Scientist: How does a helical minibinder grip a β-sheet face where greasy side chains lie among charged ones? It has to cover the nonpolar patches without stranding a charge away from water. Our target is HypA, a nickel metallochaperone for hydrogenase maturation, from Actinomycetota.

The target sequence is: MSADYLDGNALAGPLAEIFTTDVSAAVGRCASCGLTGPVASLRVYGPAPGLVARCPGCNEVMLRLVRSPDAAWLDLCGTACLRIPMESAEGNSP

The 85-residue starting binder, our first parent sequence, is: SRRRLRNLALYFYDIMDFLIRYMGGVPREMRRDLIKMARELKKIVPKEGEEVERILEREFGNLRKLRRFLRRFERALKREGILPQ

Predicted starting complex, target first:
């Protein structure tokens, strides 16, 4: 088990298996200290049996992801908000 | 190294907290990895590492014991300076 962390780009693959939009490109706000920054800046531990992502400012948990054969369990209790970039749909009103 | 063990302990706490709080226990497929971590944890928190290894090997469905372990583990991590008071 890794004792050192990776940056938030380590979340890209796992999140892409769950979401069609690139959530790893999001900007997140820490619920504990209010730091706002890219998901790529999170300190990520894992990957087995799950991923834990911590705020680079206060080191509190912002995201946990655990996969089972039947489901992915995504904990966002430590994240106050995510700004997720979306592709614009031409020809339709948003 | 001691840093690696401290980080492992914190990670193990975060994973177990999630499993117990939200998933209602330890899924069978995760027990092997968790037991391996518990054995390593004995190097820094011997009593708590032995306790959780026993639960995961013999009593993995016992949510009451898992919750009690988690509270004891949290206190141990605070004592070791791994978690804040």
């Amino acid at each position: 088990m890794s004792a050192d962390y990776l940056d938030g780009n380590a979340l890209a693959g796992p999140l892409a298996e769950i979401f069609t939009t690139d959530v790893s490109a999001a900007v997140g706000r820490c619920a504990s200290c209010g730091l706002t920054g890219p998901v790529a800046s999170l300190r990520v531990y894992g990957p087995a049996p799950g991923l834990v992502a911590r705020c680079p400012g206060c080191n509190e948990v912002m995201l946990r992801l655990v996969r089972s054969p039947d489901a992915a369990w995504l904990d966002l209790c430590g994240t106050a908000c995510l700004r997720i970039p979306m592709e614009s749909a031409e020809g339709n009103s948003p | 190294s001691r840093r690696r063990l401290r980080n492992l302990a914190l990670y193990f706490y975060d994973i177990m907290d999630f499993l117990i709080r939200y998933m209602g226990g330890v899924p069978r497929e995760m027990r092997r990895d968790l037991i391996k971590m518990a054995r390593e944890l004995k190097k820094i928190v011997p009593k708590e590492g032995e306790e959780v290894e026993r639960i995961l090997e013999r009593e993995f469905g016992n949510l009451r014991k898992l919750r009690r372990f988690l509270r004891r583990f949290e206190r141990a991590l605070k004592r070791e300076g791994i978690l804040p008071q």

Colleague: Nothing here has been measured: the structures and all effects on binding are a model's predictions.

Scientist: What does tyrosine do in place of Phe18, on the binder's first helix?

Colleague: Phe18 rests against the target's Arg64, Val66, Trp73 and Asp75. The substitution is predicted to be deleterious. Tyrosine keeps those contacts and adds hydrogen bonds to the backbone of target residues 73 to 75, but these may not repay the cost of taking its hydroxyl out of water.

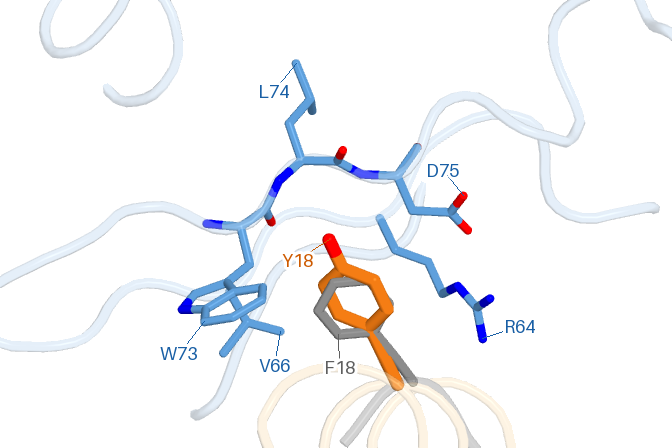
Tyrosine (new, orange) in place of Phe18 (old, gray), with the target's Arg64, Val66, Trp73, Leu74 and Asp75 in blue. Throughout, dashed lines are the polar contacts of just the one model drawn; a bond that most other predictions lack is treated as absent in the text.

Scientist: And aspartate in place of Met30, on the second helix?

Colleague: Met30 touches the target's Pro49 and Val66. This mutant is predicted to be neutral. Aspartate reaches only Pro49, which the binder's Ile15 now also meets, perhaps offsetting the loss.

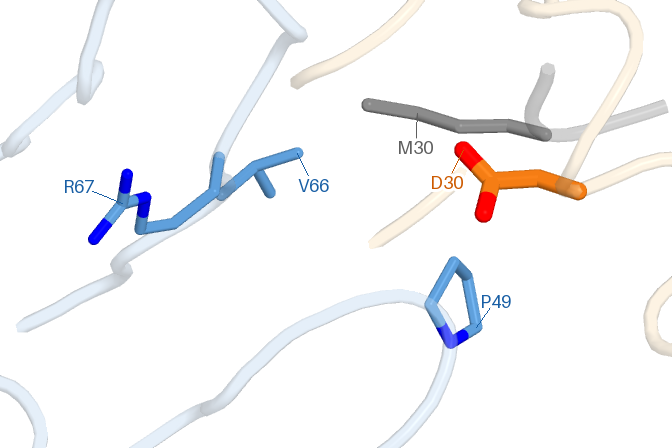
Aspartate in place of Met30, with target Pro49, Val66 and Arg67.

Scientist: What about arginine in place of Leu8?

Colleague: Leu8, early in the first helix, lies against the target's Met1. Arginine is predicted to be beneficial, and it enters the parent sequence. It has no lasting target contact, and the binder's Met37 leaves target Pro49, so contacts don't explain the gain. A charged side chain may simply suit an exposed position.

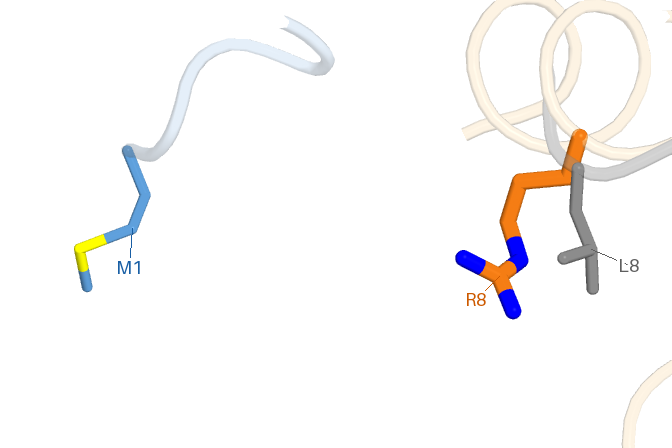
Arginine in place of Leu8, with target Met1.

Scientist: Suppose we put lysine in place of Phe18.

Colleague: That removes the ring lying across the target's Arg64, Val66, Trp73 and Asp75, and it is predicted to be strongly deleterious. No reliable bound arrangement emerges. Lysine probably fails to supply the flat, nonpolar surface this patch accommodates.

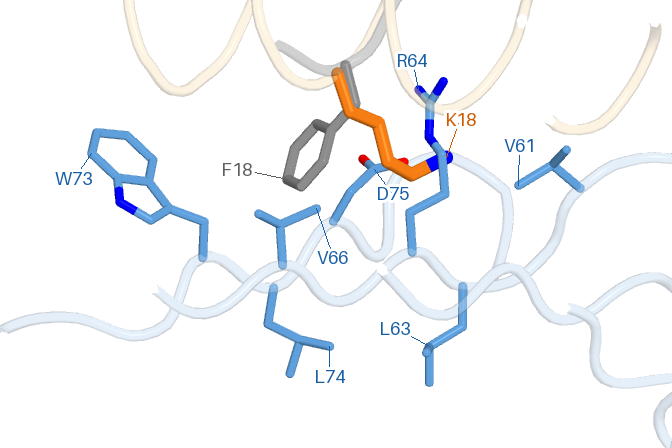
Lysine in place of Phe18, laid onto the earlier design's pose, with target Arg64, Val66, Trp73 and Asp75.

Scientist: How does tryptophan fare in place of Asp17?

Colleague: Asp17, on the first helix, forms a salt bridge with the target's Arg64. The prediction is a deleterious effect. Tryptophan leans on that arginine, but its ring seems a poor exchange for an opposite charge.

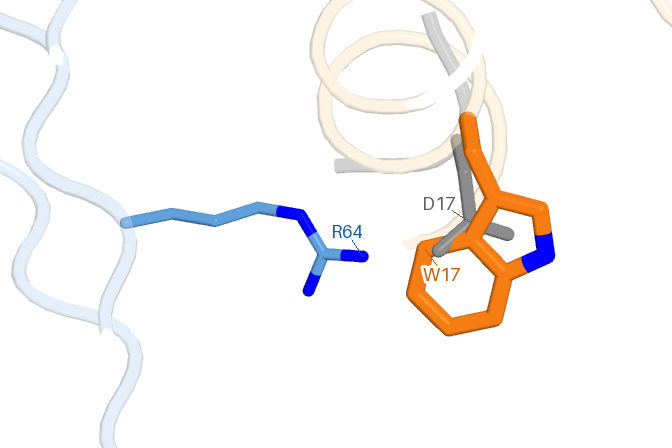
Tryptophan in place of Asp17, with target Arg64.

Scientist: And aspartate in place of Leu10, on the same helix?

Colleague: Leu10 sits against the target's Arg54. This substitution is predicted to be deleterious, although aspartate forms a salt bridge with Arg54. That arginine already pairs with the binder's Asp14, so a second acid may add less than the leucine's packing provided.

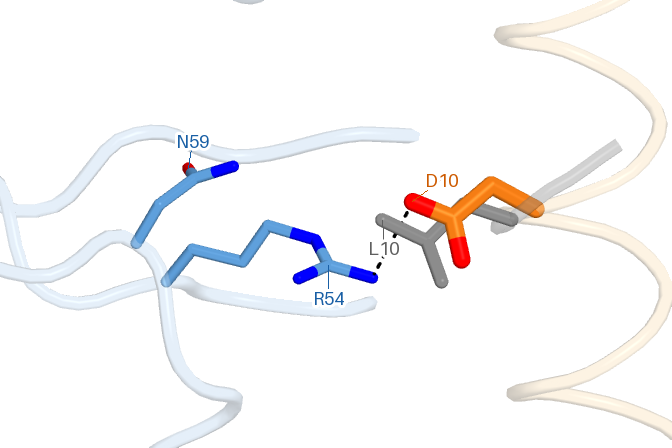
Aspartate in place of Leu10, with target Arg54 and Asn59.

Scientist: What happens with tyrosine in place of Asp33?

Colleague: Asp33, on the second helix, touches the target's Pro49. Tyrosine is predicted to be neutral. It meets the neighboring Ala48 instead, while the binder's Met37 returns to Pro49, apparently an even trade along this target loop.

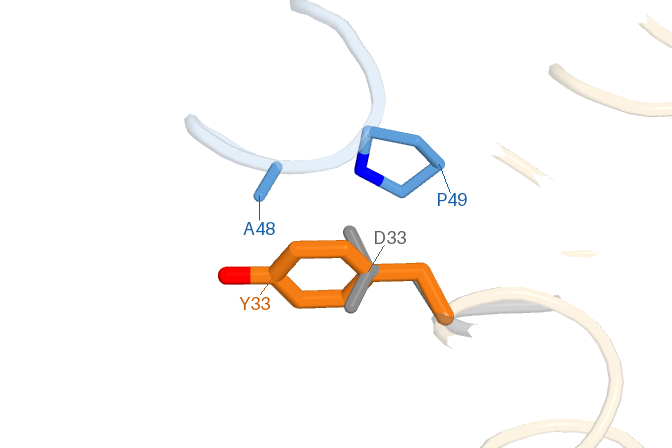
Tyrosine in place of Asp33, with target Ala48 and Pro49.

Scientist: And tyrosine in place of Met23?

Colleague: Met23 ends the first helix, bridging the target's Val66 and Trp73. Here the change is predicted to be deleterious. Tyrosine keeps Trp73 but loses Val66, suggesting that a flexible chain fits between them better than a rigid ring.

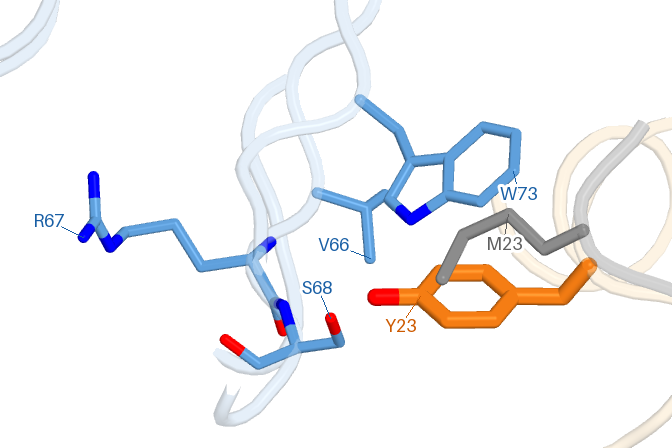
Tyrosine in place of Met23, with target Val66, Arg67, Ser68 and Trp73.

Scientist: What would phenylalanine do in place of Tyr11?

Colleague: Tyr11, on the first helix, nestles against the target's Tyr45, Gly46, Pro49 and Val52 and hydrogen-bonds to the backbone of Ala48 and Gly50. Removing its hydroxyl is predicted to be neutral. Phenylalanine touches all these residues without the hydrogen bonds, so the ring probably does most of the work.

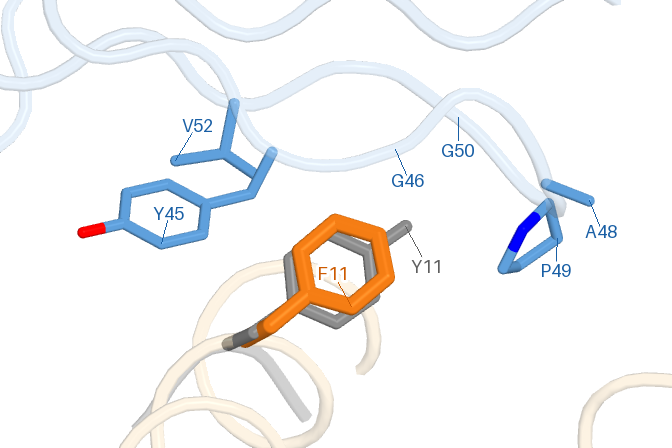
Phenylalanine in place of Tyr11, with target Tyr45, Gly46, Ala48, Pro49, Gly50 and Val52.

Scientist: How about arginine in place of Phe18?

Colleague: Again the ring's contacts with target Arg64, Val66, Trp73 and Asp75 are at stake. The mutant is predicted to be strongly deleterious, and the model finds no convincing way to dock it. Together with tyrosine and lysine, this suggests the patch disfavors polar groups, especially positive charge beside Arg64.

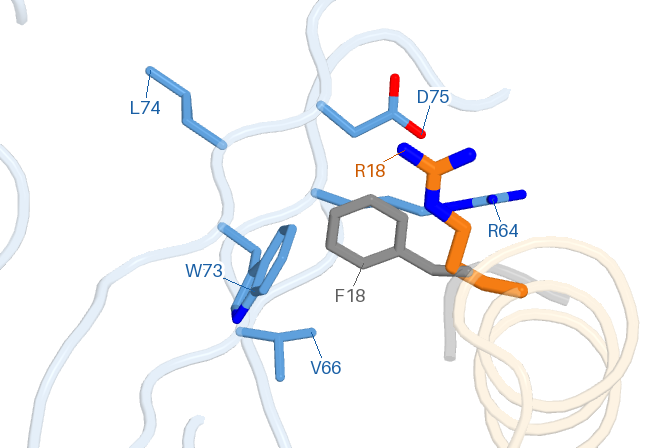
Arginine in place of Phe18, with target Arg64, Val66, Trp73, Leu74 and Asp75.

Scientist: What does alanine do in place of Ile15?

Colleague: Ile15, midway along the first helix, covers the target's Gly50 and Val52. A strongly deleterious effect is predicted. Alanine touches only Pro49, as the binder's Leu19 now does too. A lone methyl group likely leaves a hollow over Gly50, which has no side chain to fill it.

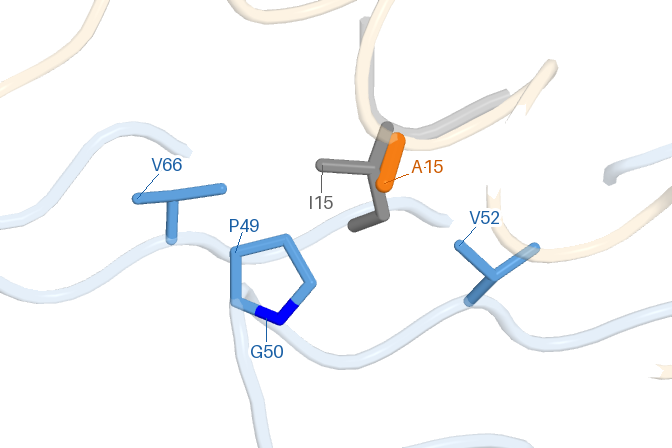
Alanine in place of Ile15, with target Pro49, Gly50, Val52 and Val66.

Scientist: And histidine in place of Tyr22?

Colleague: Tyr22, late in the first helix, only grazes the target's Arg64, Trp73, Asp75 and Cys77. The swap is predicted to be neutral. Histidine brushes Trp73 and Asp75, and the binder's Arg21 sits near the like-charged target Arg64. Position 22 seems too peripheral for this change to matter.

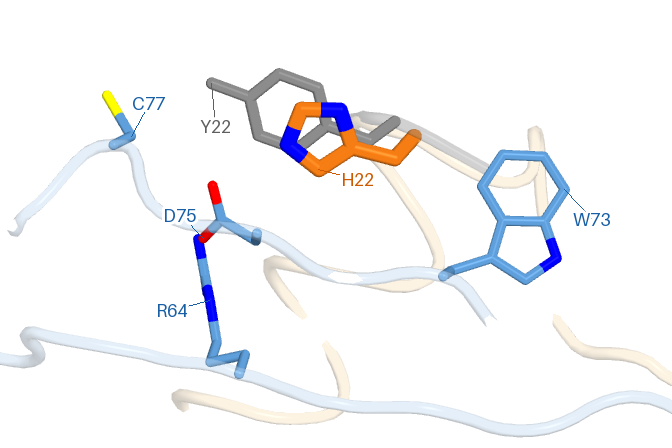
Histidine in place of Tyr22, with target Arg64, Trp73, Asp75 and Cys77.

Scientist: What about histidine in place of Leu19?

Colleague: Leu19, also on the first helix, makes faint contact with the target's Val66. Histidine is predicted to be strongly deleterious. It presses on Val66, and the binder's Ile15 gains target Pro49, but binder Glu29 and Met30 lose target Pro69 and Val66, respectively. A rigid, polar ring in these greasy surroundings may displace the second helix.

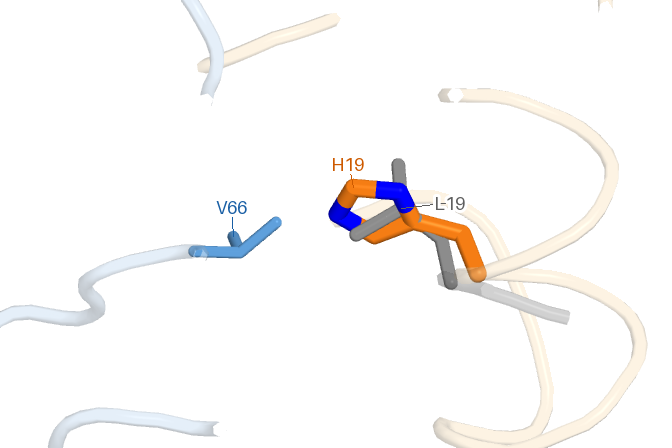
Histidine in place of Leu19, with target Val66.

Scientist: Suppose we put lysine in place of Gly25.

Colleague: Gly25 lies in the loop after the first helix, with no persistent target contact. This substitution is predicted to be beneficial and joins Arg8 in the parent sequence. Lysine lies against the target's Trp73, and the binder's Met37 regains target Pro49. The long side chain plausibly helps by covering more of the tryptophan ring.

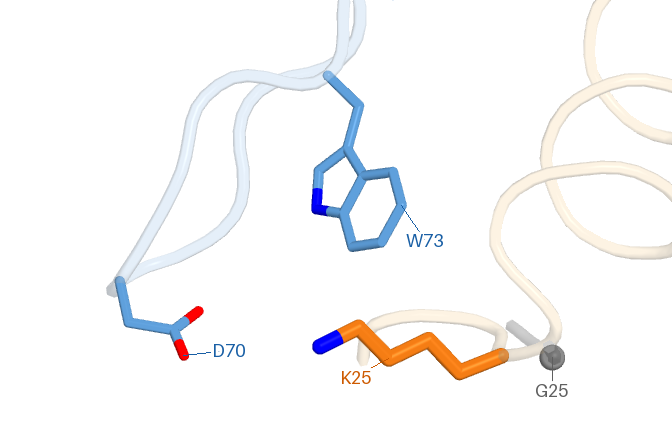
Lysine in place of Gly25, with target Asp70 and Trp73.

Scientist: And arginine in place of Tyr11?

Colleague: The tyrosine fills the nook running from the target's Tyr45 to Val52. Replacing it this way is predicted to be strongly deleterious, with no dependable model of the complex. Since phenylalanine is tolerated, the likely problem is exchanging an aromatic ring for a charge in a largely nonpolar space.

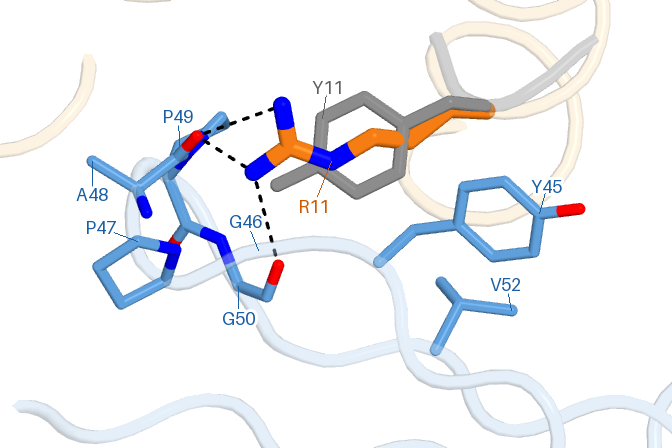
Arginine in place of Tyr11, with target residues Tyr45 through Gly50 and Val52.

Scientist: What does aspartate in place of Leu10 do in the current parent sequence?

Colleague: Leu10 still rests on the target's Arg54, and the mutant is once more predicted to be deleterious. The salt bridge to Arg54 forms again, and again seems worth less than the nonpolar contact.

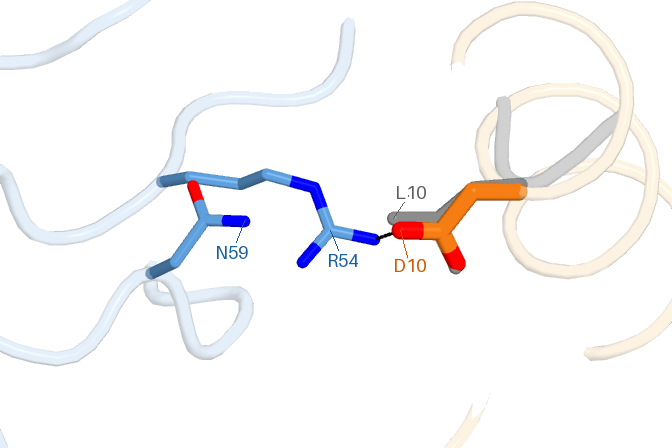
Aspartate in place of Leu10, with target Arg54 and Asn59.

Scientist: How does tryptophan fare in place of Asp14?

Colleague: Asp14, on the first helix, touches the target's Val52 and Val61, forms a salt bridge with Arg54 and has a backbone hydrogen bond with Arg64. The effect is predicted to be strongly deleterious. Tryptophan keeps the valines and the hydrogen bond and lies against Arg64, but the salt bridge goes, as does binder Leu10's contact with Arg54. Lost charge and added bulk could both contribute.

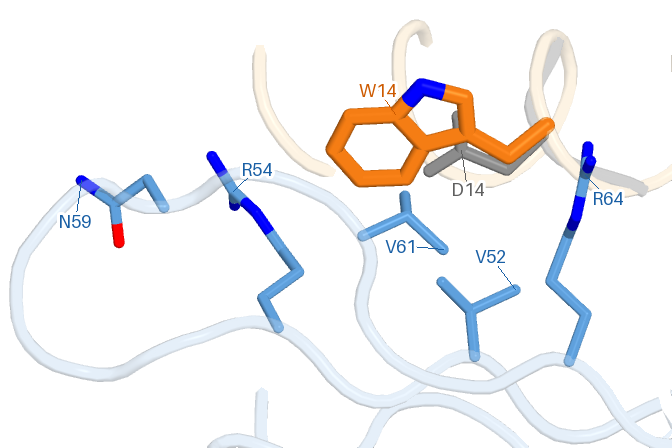
Tryptophan in place of Asp14, with target Val52, Arg54, Asn59, Val61 and Arg64.

Scientist: And tyrosine in place of Asn7?

Colleague: In this parent sequence, Asn7 hydrogen-bonds from the first helix to the target's Asp4. Tyrosine is predicted to be strongly deleterious. It gives up that bond to meet target Tyr45, while binder Met37 loses target Pro49. The larger ring may shift how the binder sits.

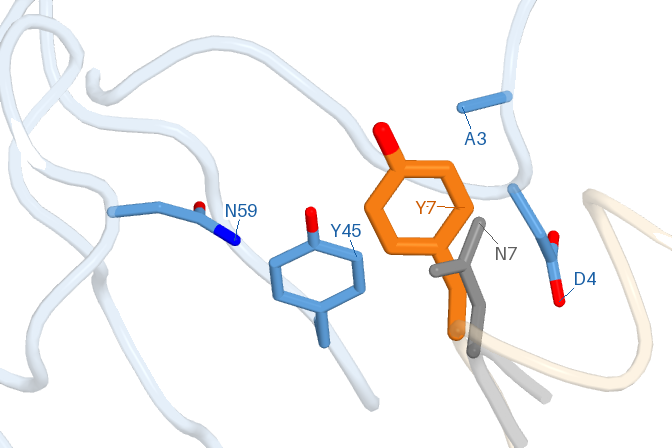
Tyrosine in place of Asn7, with target Ala3, Asp4, Tyr45 and Asn59.

Scientist: What about methionine in place of Leu19?

Colleague: Leu19 now rests on the target's Val66. Methionine is predicted to be beneficial, so the parent sequence takes it up. It keeps Val66 and also reaches target Pro49. Unlike histidine, it is nonpolar and flexible, which probably lets it fill the space without disturbing its neighbors.

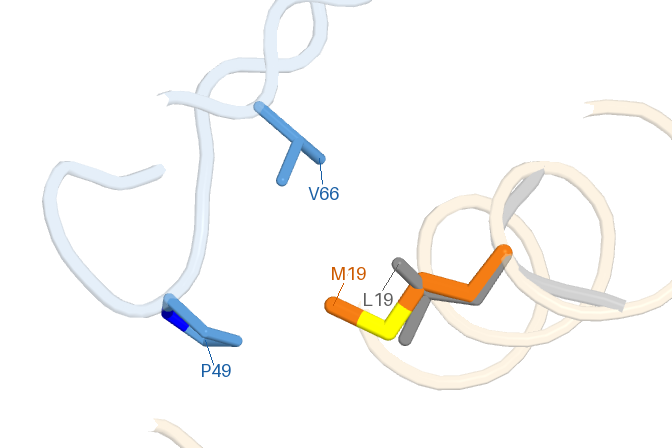
Methionine in place of Leu19, with target Pro49 and Val66.

Scientist: Which design comes out best overall?

Colleague: The one carrying Arg8, Met19 and Lys25. It is predicted to be far better than the starting binder, and its interface is modelled with confidence.

Its sequence is: SRRRLRNRALYFYDIMDFMIRYMGKVPREMRRDLIKMARELKKIVPKEGEEVERILEREFGNLRKLRRFLRRFERALKREGILPQ

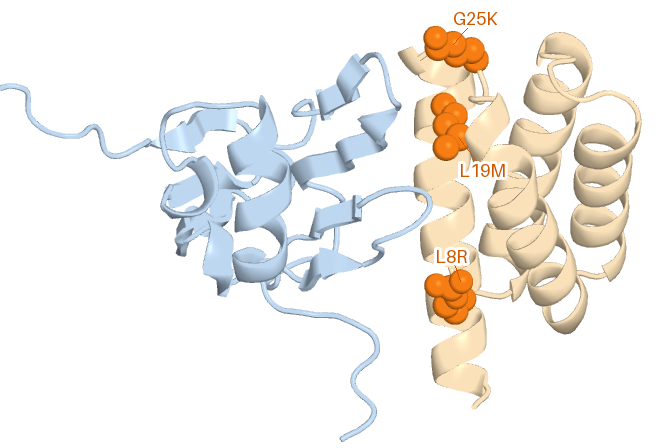
The final complex, with the target pale blue, the binder pale orange and the side chains that differ from the start as orange spheres.

Scientist: So what does this target want from a binder?

Colleague: The predictions favor a first helix with an aromatic ring at position 11 for the target's Tyr45-to-Val52 nook, isoleucine's bulk at 15 over Gly50 and Val52, and phenylalanine at 18 beside Val66 and Trp73. Flexible methionines at 19 and 23 cover target Val66, and lysine at 25 extends the contact with Trp73. The binder's Asp14 and Asp17 pair with target Arg54 and Arg64, supported by leucine at 10 and asparagine at 7. Arginine is preferred to leucine at 8, while 22, 30 and 33 tolerate the changes tried.

The predictions disfavor positive charge at 11 or 18, a hydroxyl at 18, alanine at 15, a polar ring at 19, an acid at 10, and large rings at 7, 14, 17 or 23. On this surface, an extra hydrogen bond or salt bridge is not expected to help by itself; a side chain whose shape and polarity match its patch appears to count for more.